# Side-chain edits in a nanobody against a DUF4426 domain protein

## The starting design

The starting design was a 121-residue nanobody (VHH), modeled against a DUF4426 domain-containing protein from Betaproteobacteria. All structures and binding outcomes here were computed rather than measured.

Target sequence: MPRLISRSLALLALFALATSAPAAGNLAPQTSSQSSVTVKVTPQSLAGAEWAFELVFDTHTQDLKDEPLNSAVLVVDGGAPSAATDWKGDAPGGHHRKGVLRFKAPPGSAANVELRLKRPAESAPRVFRWQLR

Starting nanobody: QVQLQESGGGLVQAGGSLRLSCAASRSLSNILQLNWYRQPPGMQRELVATIGSTGYTLYADSVKGRFTISRDRARNTVYLQMNSLKPEDTGVYYCNADVLSAGPAGFADYWGQGTQVTVSS

Here is the predicted structure of the unmutated complex.
Amino acid sequence: MPRLISRSLALLALFALATSAPAAGNLAPQTSSQSSVTVKVTPQSLAGAEWAFELVFDTHTQDLKDEPLNSAVLVVDGGAPSAATDWKGDAPGGHHRKGVLRFKAPPGSAANVELRLKRPAESAPRVFRWQLR
Amino acid sequence: QVQLQESGGGLVQAGGSLRLSCAASRSLSNILQLNWYRQPPGMQRELVATIGSTGYTLYADSVKGRFTISRDRARNTVYLQMNSLKPEDTGVYYCNADVLSAGPAGFADYWGQGTQVTVSS
């Protein structure tokens, strides 16, 4: 008893819906080593009203007295530099310090993010870059 | 846009004391740090002392325990108290302010014109 059920209605229904959400860019830590001090900056959150960056300072030789709240600016897509709004981290001193630096999120979509940090006794700021798109 | 003026330099015998002052032309906001530098005769300018916006201090090893940096916010003035002076402390002393800036770099420096300190043996 041959019973053929016609199923021709779904002939070419195999769409590969490639919805490409924009990949979050490379949020990998950026590291600067100079003057016997290593600074590592890792974006923690680049979403919502506040952006957060983890800063880690390491040295064998210096007493780390940085005050990151007043020592950093954020530049997004070549725009005007903006100051940090908050710092929560280890107290000044010692050879290892860690904390989180926060900024107000810029309006709109961001492609290029640059954090500039001027350390005590350094003549030029250290620059950390991420390309988000 | 900010002017810094040093005063209090002069000639002093070894073992003596001087107090340098640096007056700012207006209230300083968005300070990273205020610094004293010195330039000994025939040498490069070198950092002597730093005071940060929250009051942390840093000193060159050569001056630790002898020099004290301080700030009077009401007078827009930074001081360098120099005790137990030595001939090697001779030089031109400069006041310097590092600030956050709205300009494209995000930072700016301001320098005074310097004050001479001469320590005789």
């Amino acid at each position: 008893m041959p019973r053929l059920i016609s199923r021709s209605l779904a002939l070419l229904a195999l769409f590969a819906l490639a919805t490409s959400a924009p990949a979050a860019g490379n949020l990998a830590p950026q590291t600067s080593s100079q003057s016997s001090v290593t600074v590592k900056v890792t974006p923690q959150s680049l979403a919502g009203a506040e952006w957060a960056f983890e800063l880690v300072f390491d040295t064998h030789t210096q007493d780390l007295k940085d005050e990151p709240l007043n020592s950093a600016v954020l530049v997004v897509d070549g725009g005007a530099p903006s100051a940090a709004t908050d710092w929560k981290g280890d107290a000044p001193g010692g050879h290892h310090r860690k904390g989180v630096l926060r900024f107000k999120a810029p309006p709109g979509s961001a492609a290029n993010v640059e954090l500039r940090l001027k350390r005590p006794a350094e003549s030029a700021p250290r620059v950390f870059r991420w390309q988000l798109r | 846009q900010v002017q810094l003026q040093e005063s209090g330099g002069g000639l002093v015998q070894a073992g003596g004391s001087l107090r340098l002052s640096c007056a700012a032309s207006r209230s300083l906001s968005n300070i990273l740090q205020l610094n004293w530098y010195r330039q000994p005769p025939g040498m490069q300018r070198e950092l002597v002392a730093t005071i940060g916006s929250t009051g942390y201090t840093l000193y060159a090893d050569s001056v630790k325990g002898r020099f004290t940096i301080s700030r009077d916010r009401a007078r827009n003035t930074v001081y360098l108290q120099m005790n137990s002076l030595k001939p090697e402390d001779t030089g031109v002393y400069y006041c310097n302010a590092d600030v956050l800036s709205a300009g494209p770099a995000g930072f700016a420096d301001y320098w005074g014109q310097g004050t001479q300190v001469t320590v005789s043996s």

Numbering runs sequentially along each chain and follows no antibody scheme. The nanobody's CDR2 lay against a target loop containing Lys65, Glu67 and Asn70. CDR3 covered strand residues, including Val73, Arg116 and Lys118. In CDR1, Leu32 rested on the target's Ser71 and Lys118, while framework Leu47 met the target's Ala121.

Each candidate added one edit to the best design so far and was compared with it.

## p.Thr57Tyr

The binder's Thr57, in CDR2, only grazed the target's Lys65. With p.Thr57Tyr, predicted binding appeared unaffected. Tyrosine also just brushed Lys65, so the larger ring apparently found nothing more to hold. The edit was not kept.

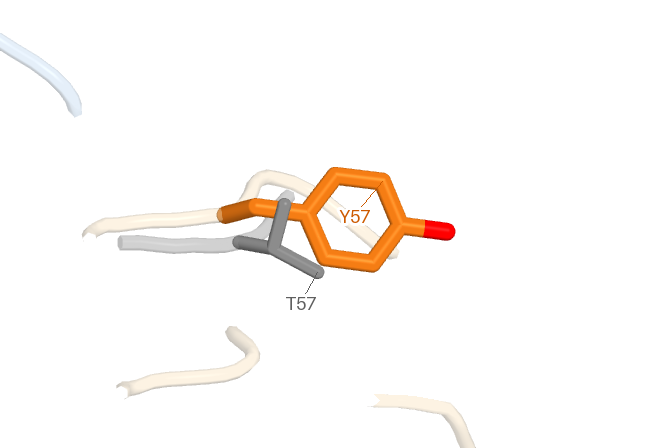
Close-up of p.Thr57Tyr, with the old side chain gray and the new one orange; target residues, blue in the close-ups, are too distant to be drawn here. These views use one predicted model apiece and draw its polar contacts as dashes; a bond that most other predictions lack is treated as absent in the text.

## p.Pro104Asp

In CDR3, the backbone of Pro104 hydrogen-bonded to the target's Arg116. Under p.Pro104Asp, the interface was predicted to become far weaker. The complex could not be modeled with confidence, so no new contacts could be read. Losing proline's restraint on the loop may have contributed. Proline stayed.

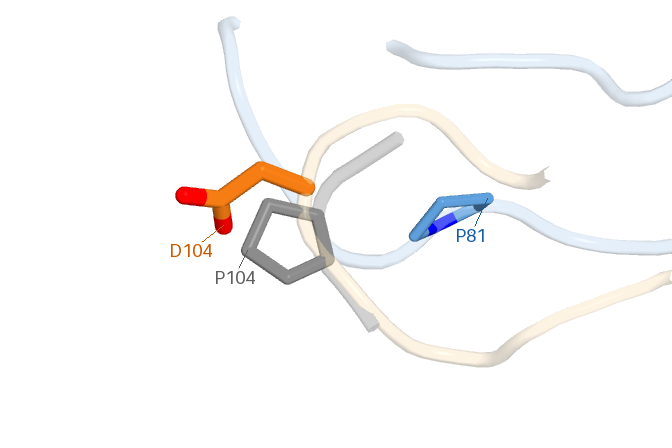
Close-up of p.Pro104Asp with the target's Pro81.

## p.Pro104Gln

This candidate put a neutral amide side chain at the same link to Arg116. The p.Pro104Gln variant was predicted to bind worse. Its backbone bond survived, so the contacts did not explain the loss, though a looser CDR3 might. The edit was dropped.

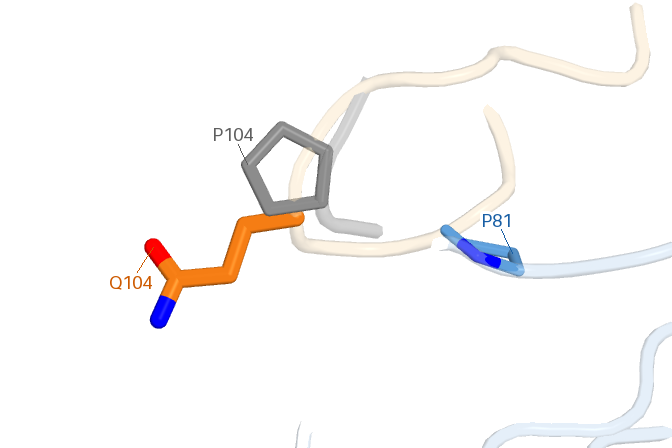
Close-up of p.Pro104Gln beside the target's Pro81.

## p.Gln33Tyr

Gln33, in CDR1, lightly touched the target's Pro120 and Ala121. The computed outcome of p.Gln33Tyr was positive for binding. Tyrosine packed against the target's Lys118, Arg119 and Pro120 and hydrogen-bonded to the Lys118 backbone. A broad ring with a polar tip probably filled space that glutamine had left open. Although the binder's Leu32 lost contact with Lys118 and its Ser53 lost a bond to Asn70, this became the best design so far.

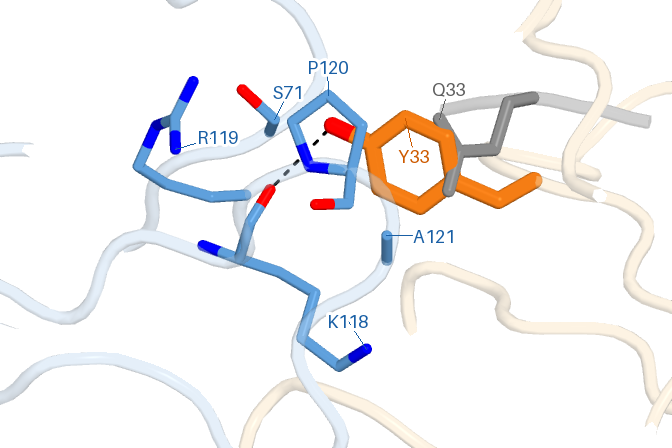
Close-up of p.Gln33Tyr with the target's Ser71, Lys118, Arg119, Pro120 and Ala121.

## p.Leu32Gly

The neighboring Leu32 now rested on the target's Asn70 and Ser71. When the binder carried p.Leu32Gly, its predicted affinity rose. Glycine itself only skimmed the target's Glu67 and Asn70, but its neighbors rearranged. Tyr33 exchanged its Lys118 contacts for packing on Ser71 and a hydrogen bond to the Glu67 backbone, and the backbone of the binder's Ser53 also bonded to Glu67. Removing bulk probably let both loops settle against the target. The edit was carried forward.

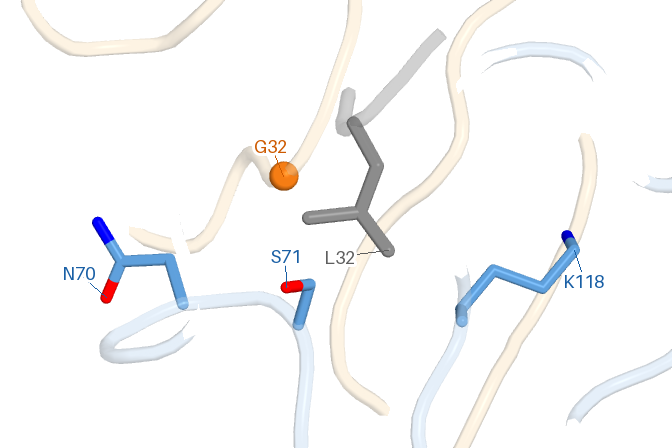
Close-up of p.Leu32Gly with the target's Asn70, Ser71 and Lys118.

## p.Pro104Arg

Pro104 still made its backbone bond to the target's Arg116. In the presence of p.Pro104Arg, predicted binding appeared diminished. That bond again remained. Acidic, neutral and basic replacements had all fared worse, which suggested that proline's shape or rigidity mattered more than charge. Proline was retained.

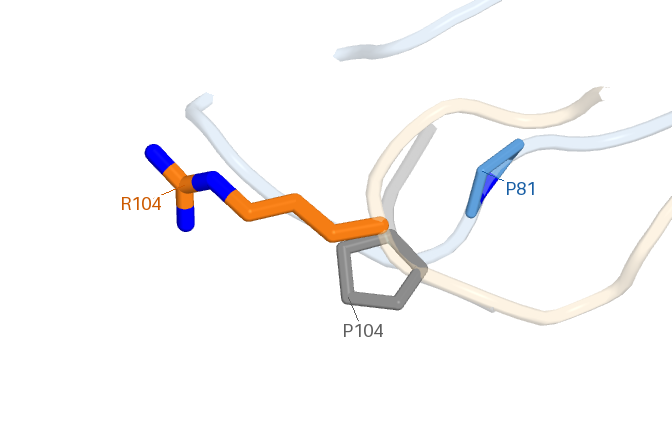
Close-up of p.Pro104Arg near the target's Pro81.

## p.Gly52Asn

Gly52, in CDR2, made only slight contact with the target's Glu67. Under p.Gly52Asn, the modeled interface became weaker. Asparagine bonded to the Lys65 backbone and pressed against Glu67, but the binder's Thr54 lost its backbone bond and packing there. A salt bridge that had formed between the binder's Asp109 and the target's Lys118 also disappeared. The added side chain probably disturbed the fit of CDR2 around Glu67, and it was not kept.

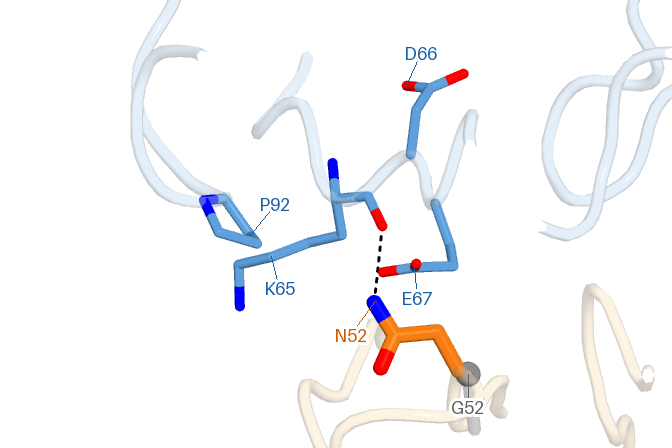
Close-up of p.Gly52Asn with the target's Lys65, Asp66, Glu67 and Pro92.

## p.Tyr56Ser

Tyr56, also in CDR2, lay against the target's Lys65 and Pro92. The p.Tyr56Ser variant was predicted to bind better. Serine kept the Pro92 contact and hydrogen-bonded to Glu67 through both backbone and side chain. A short hydroxyl side chain likely suited that carboxylate better than a large ring did. The Asp109 salt bridge was lost here too, so it seemed dispensable. This became the best design so far.

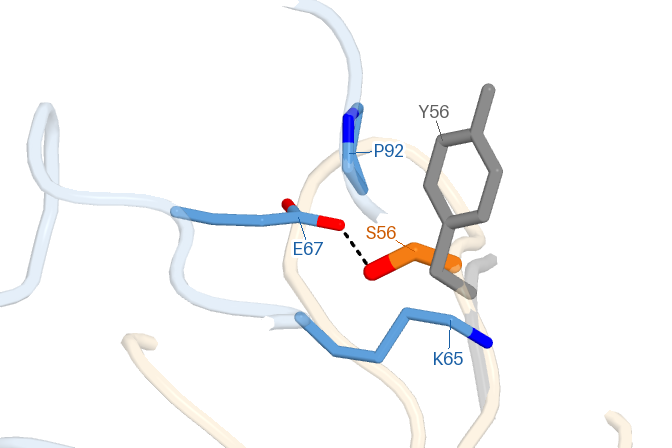
Close-up of p.Tyr56Ser with the target's Lys65, Glu67 and Pro92.

## p.Asp98Gln

Asp98, in CDR3, formed a salt bridge with the target's Lys118. The computed outcome of p.Asp98Gln was flat for binding. Glutamine packed against the lysine instead, suggesting that neutral contact could substitute for the charge pair. Aspartate stayed.

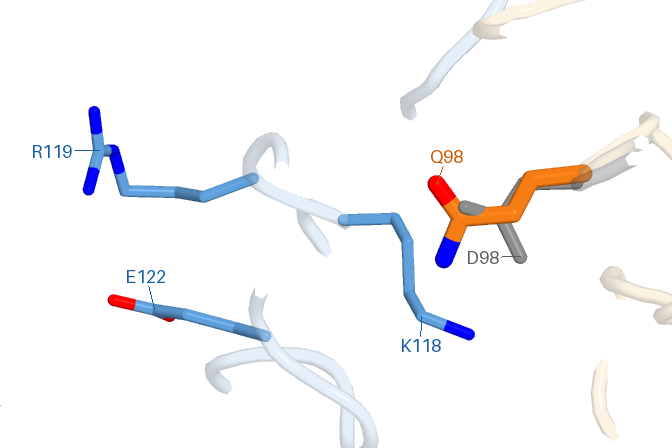
Close-up of p.Asp98Gln with the target's Lys118, Arg119 and Glu122.

## p.Gly106His

Gly106, in CDR3, lightly touched the target's Val73, Pro81 and Arg116. When the binder carried p.Gly106His, its predicted affinity fell sharply. Histidine packed against those residues and Val75, and the binder's Ser53 regained its bond to Asn70, but its Leu100 came away from Ser71. The ring may have wedged CDR3 out of place, or the loop may have needed glycine's backbone freedom. Extra contacts did not ensure a better fit, and the edit was dropped.

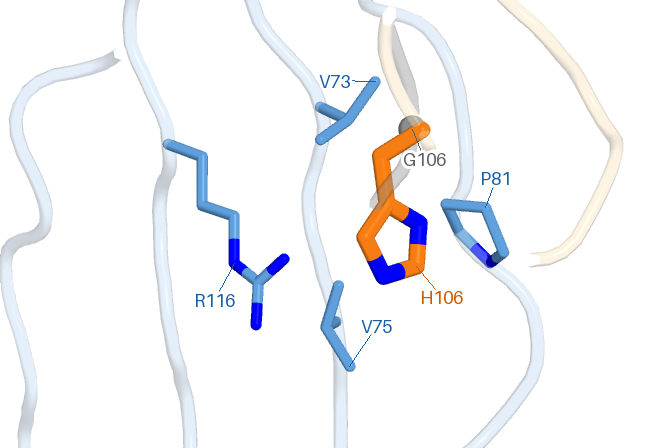
Close-up of p.Gly106His with the target's Val73, Val75, Pro81 and Arg116.

## p.Thr50His

Thr50, in CDR2, just reached the target's Pro120. In the presence of p.Thr50His, modeled binding appeared diminished. Histidine packed against Pro120, but the binder's Ser56 lost its backbone bond to Glu67. As at position 52, added bulk seemed to come at the expense of the grip on that glutamate. Threonine stayed.

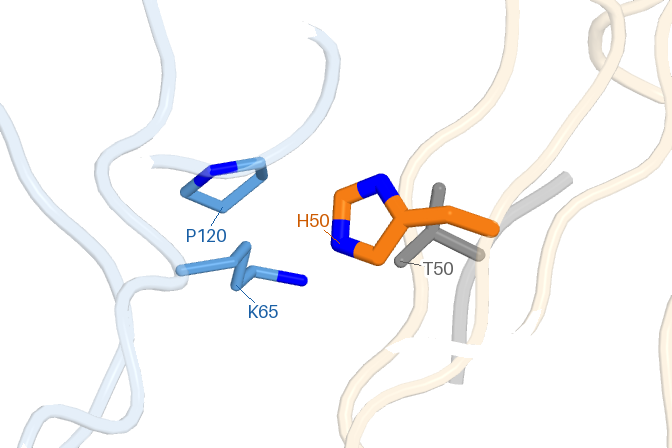
Close-up of p.Thr50His with the target's Lys65 and Pro120.

## p.Gly32Ala

Gly32 now skimmed the target's Asn70 and Ser71. Under p.Gly32Ala, the predicted interface became neither stronger nor weaker. Alanine rested on Ser71, and the binder's Ser53 bonded to Asn70. There was apparently room for a methyl group but little to gain from it, so glycine stayed.

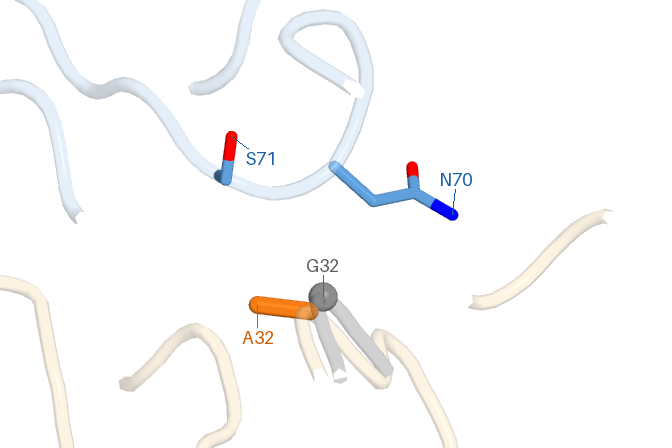
Close-up of p.Gly32Ala with the target's Asn70 and Ser71.

## p.Gly32Tyr

This candidate placed an aromatic ring where Gly32 grazed Asn70 and Ser71. The p.Gly32Tyr variant was predicted to bind worse. Tyrosine packed against both and against the target's Lys118, and Ser53 again bonded to Asn70, but the binder's Tyr33 lost its packing on Arg119. Taken with leucine and alanine, this suggested that a large residue here hindered the seating of Tyr33. The edit was not kept.

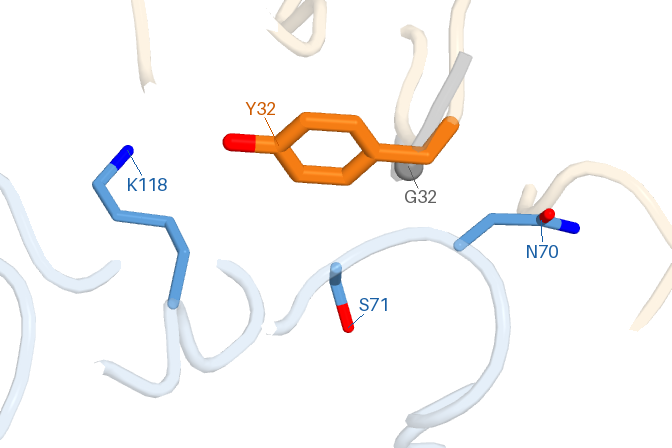
Close-up of p.Gly32Tyr with the target's Asn70, Ser71 and Lys118.

## p.Ala105Tyr

Ala105, in CDR3, hydrogen-bonded through its backbone to the target's Arg116. The computed outcome of p.Ala105Tyr was flat for binding. Tyrosine kept that bond and added packing on the target's Pro125, and the Asp109 salt bridge to Lys118 returned. The backbone probably did the useful work here, whichever side chain it bore. Alanine stayed.

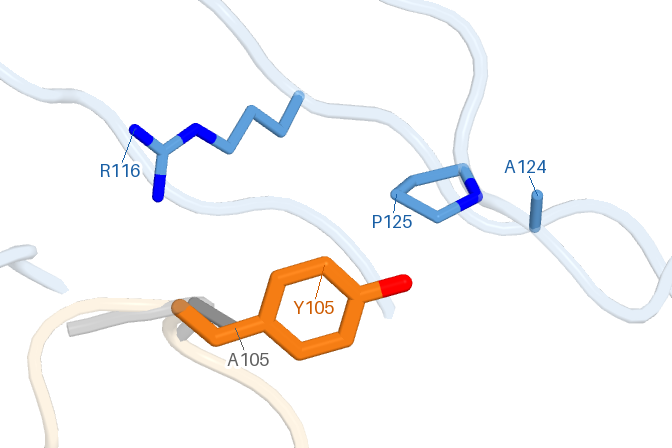
Close-up of p.Ala105Tyr with the target's Arg116, Ala124 and Pro125.

## p.Ile31Val

The backbone of Ile31, in CDR1, hydrogen-bonded to the target's Asn70. When the binder carried p.Ile31Val, its predicted affinity held steady. Valine only brushed Asn70, so that bond apparently contributed little. Isoleucine was retained.

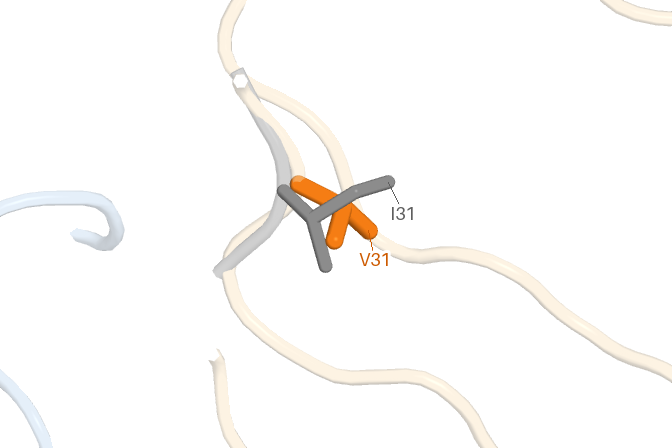
Close-up of p.Ile31Val, with no target residue near enough to be drawn.

## The final design

The best design overall was p.Leu32Gly/p.Gln33Tyr/p.Tyr56Ser. It was predicted to bind far better than the starting design, and its interface was modeled with confidence.

Final nanobody: QVQLQESGGGLVQAGGSLRLSCAASRSLSNIGYLNWYRQPPGMQRELVATIGSTGSTLYADSVKGRFTISRDRARNTVYLQMNSLKPEDTGVYYCNADVLSAGPAGFADYWGQGTQVTVSS

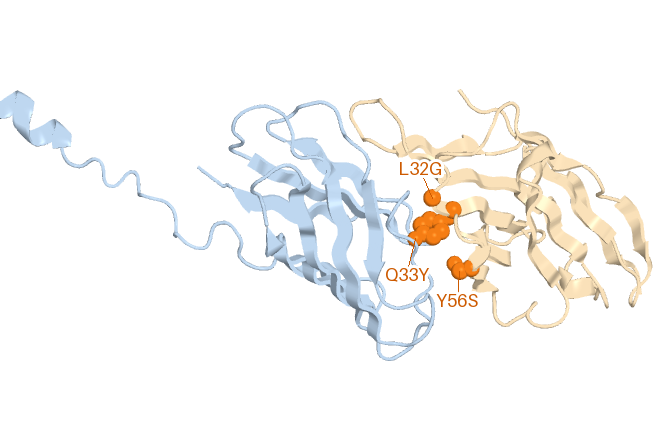
The whole final complex, with the target pale blue, the binder pale orange and the side chains that differ from the start as orange spheres.

## What this target wants from a binder

The predictions favored a hydrogen-bond network around the target's Glu67, supplied by small hydroxyl residues at binder positions 53, 54 and 56. Beside it, they favored tyrosine at 33, bonding to the Glu67 backbone and packing on Ser71, Arg119 and Pro120, with glycine or alanine at 32 to leave it room.

On the target's strands, the favored CDR3 had proline at 104 and glycine at 106, with the backbone at 104 and 105 bonding to Arg116. The binder's Phe107 spread across Ser71, Ala72, Val73, Arg116, Lys118 and Pro125, while Leu47, Leu58 and Leu100 added nonpolar packing, though none of these binder residues was varied. Positions 31, 57, 98 and 105 tolerated the replacements tried, and salt bridges to Lys118 seemed optional.

The predictions argued against replacing Pro104 and against added bulk at 32, 50, 52 or 106, where new contacts came at the cost of existing ones.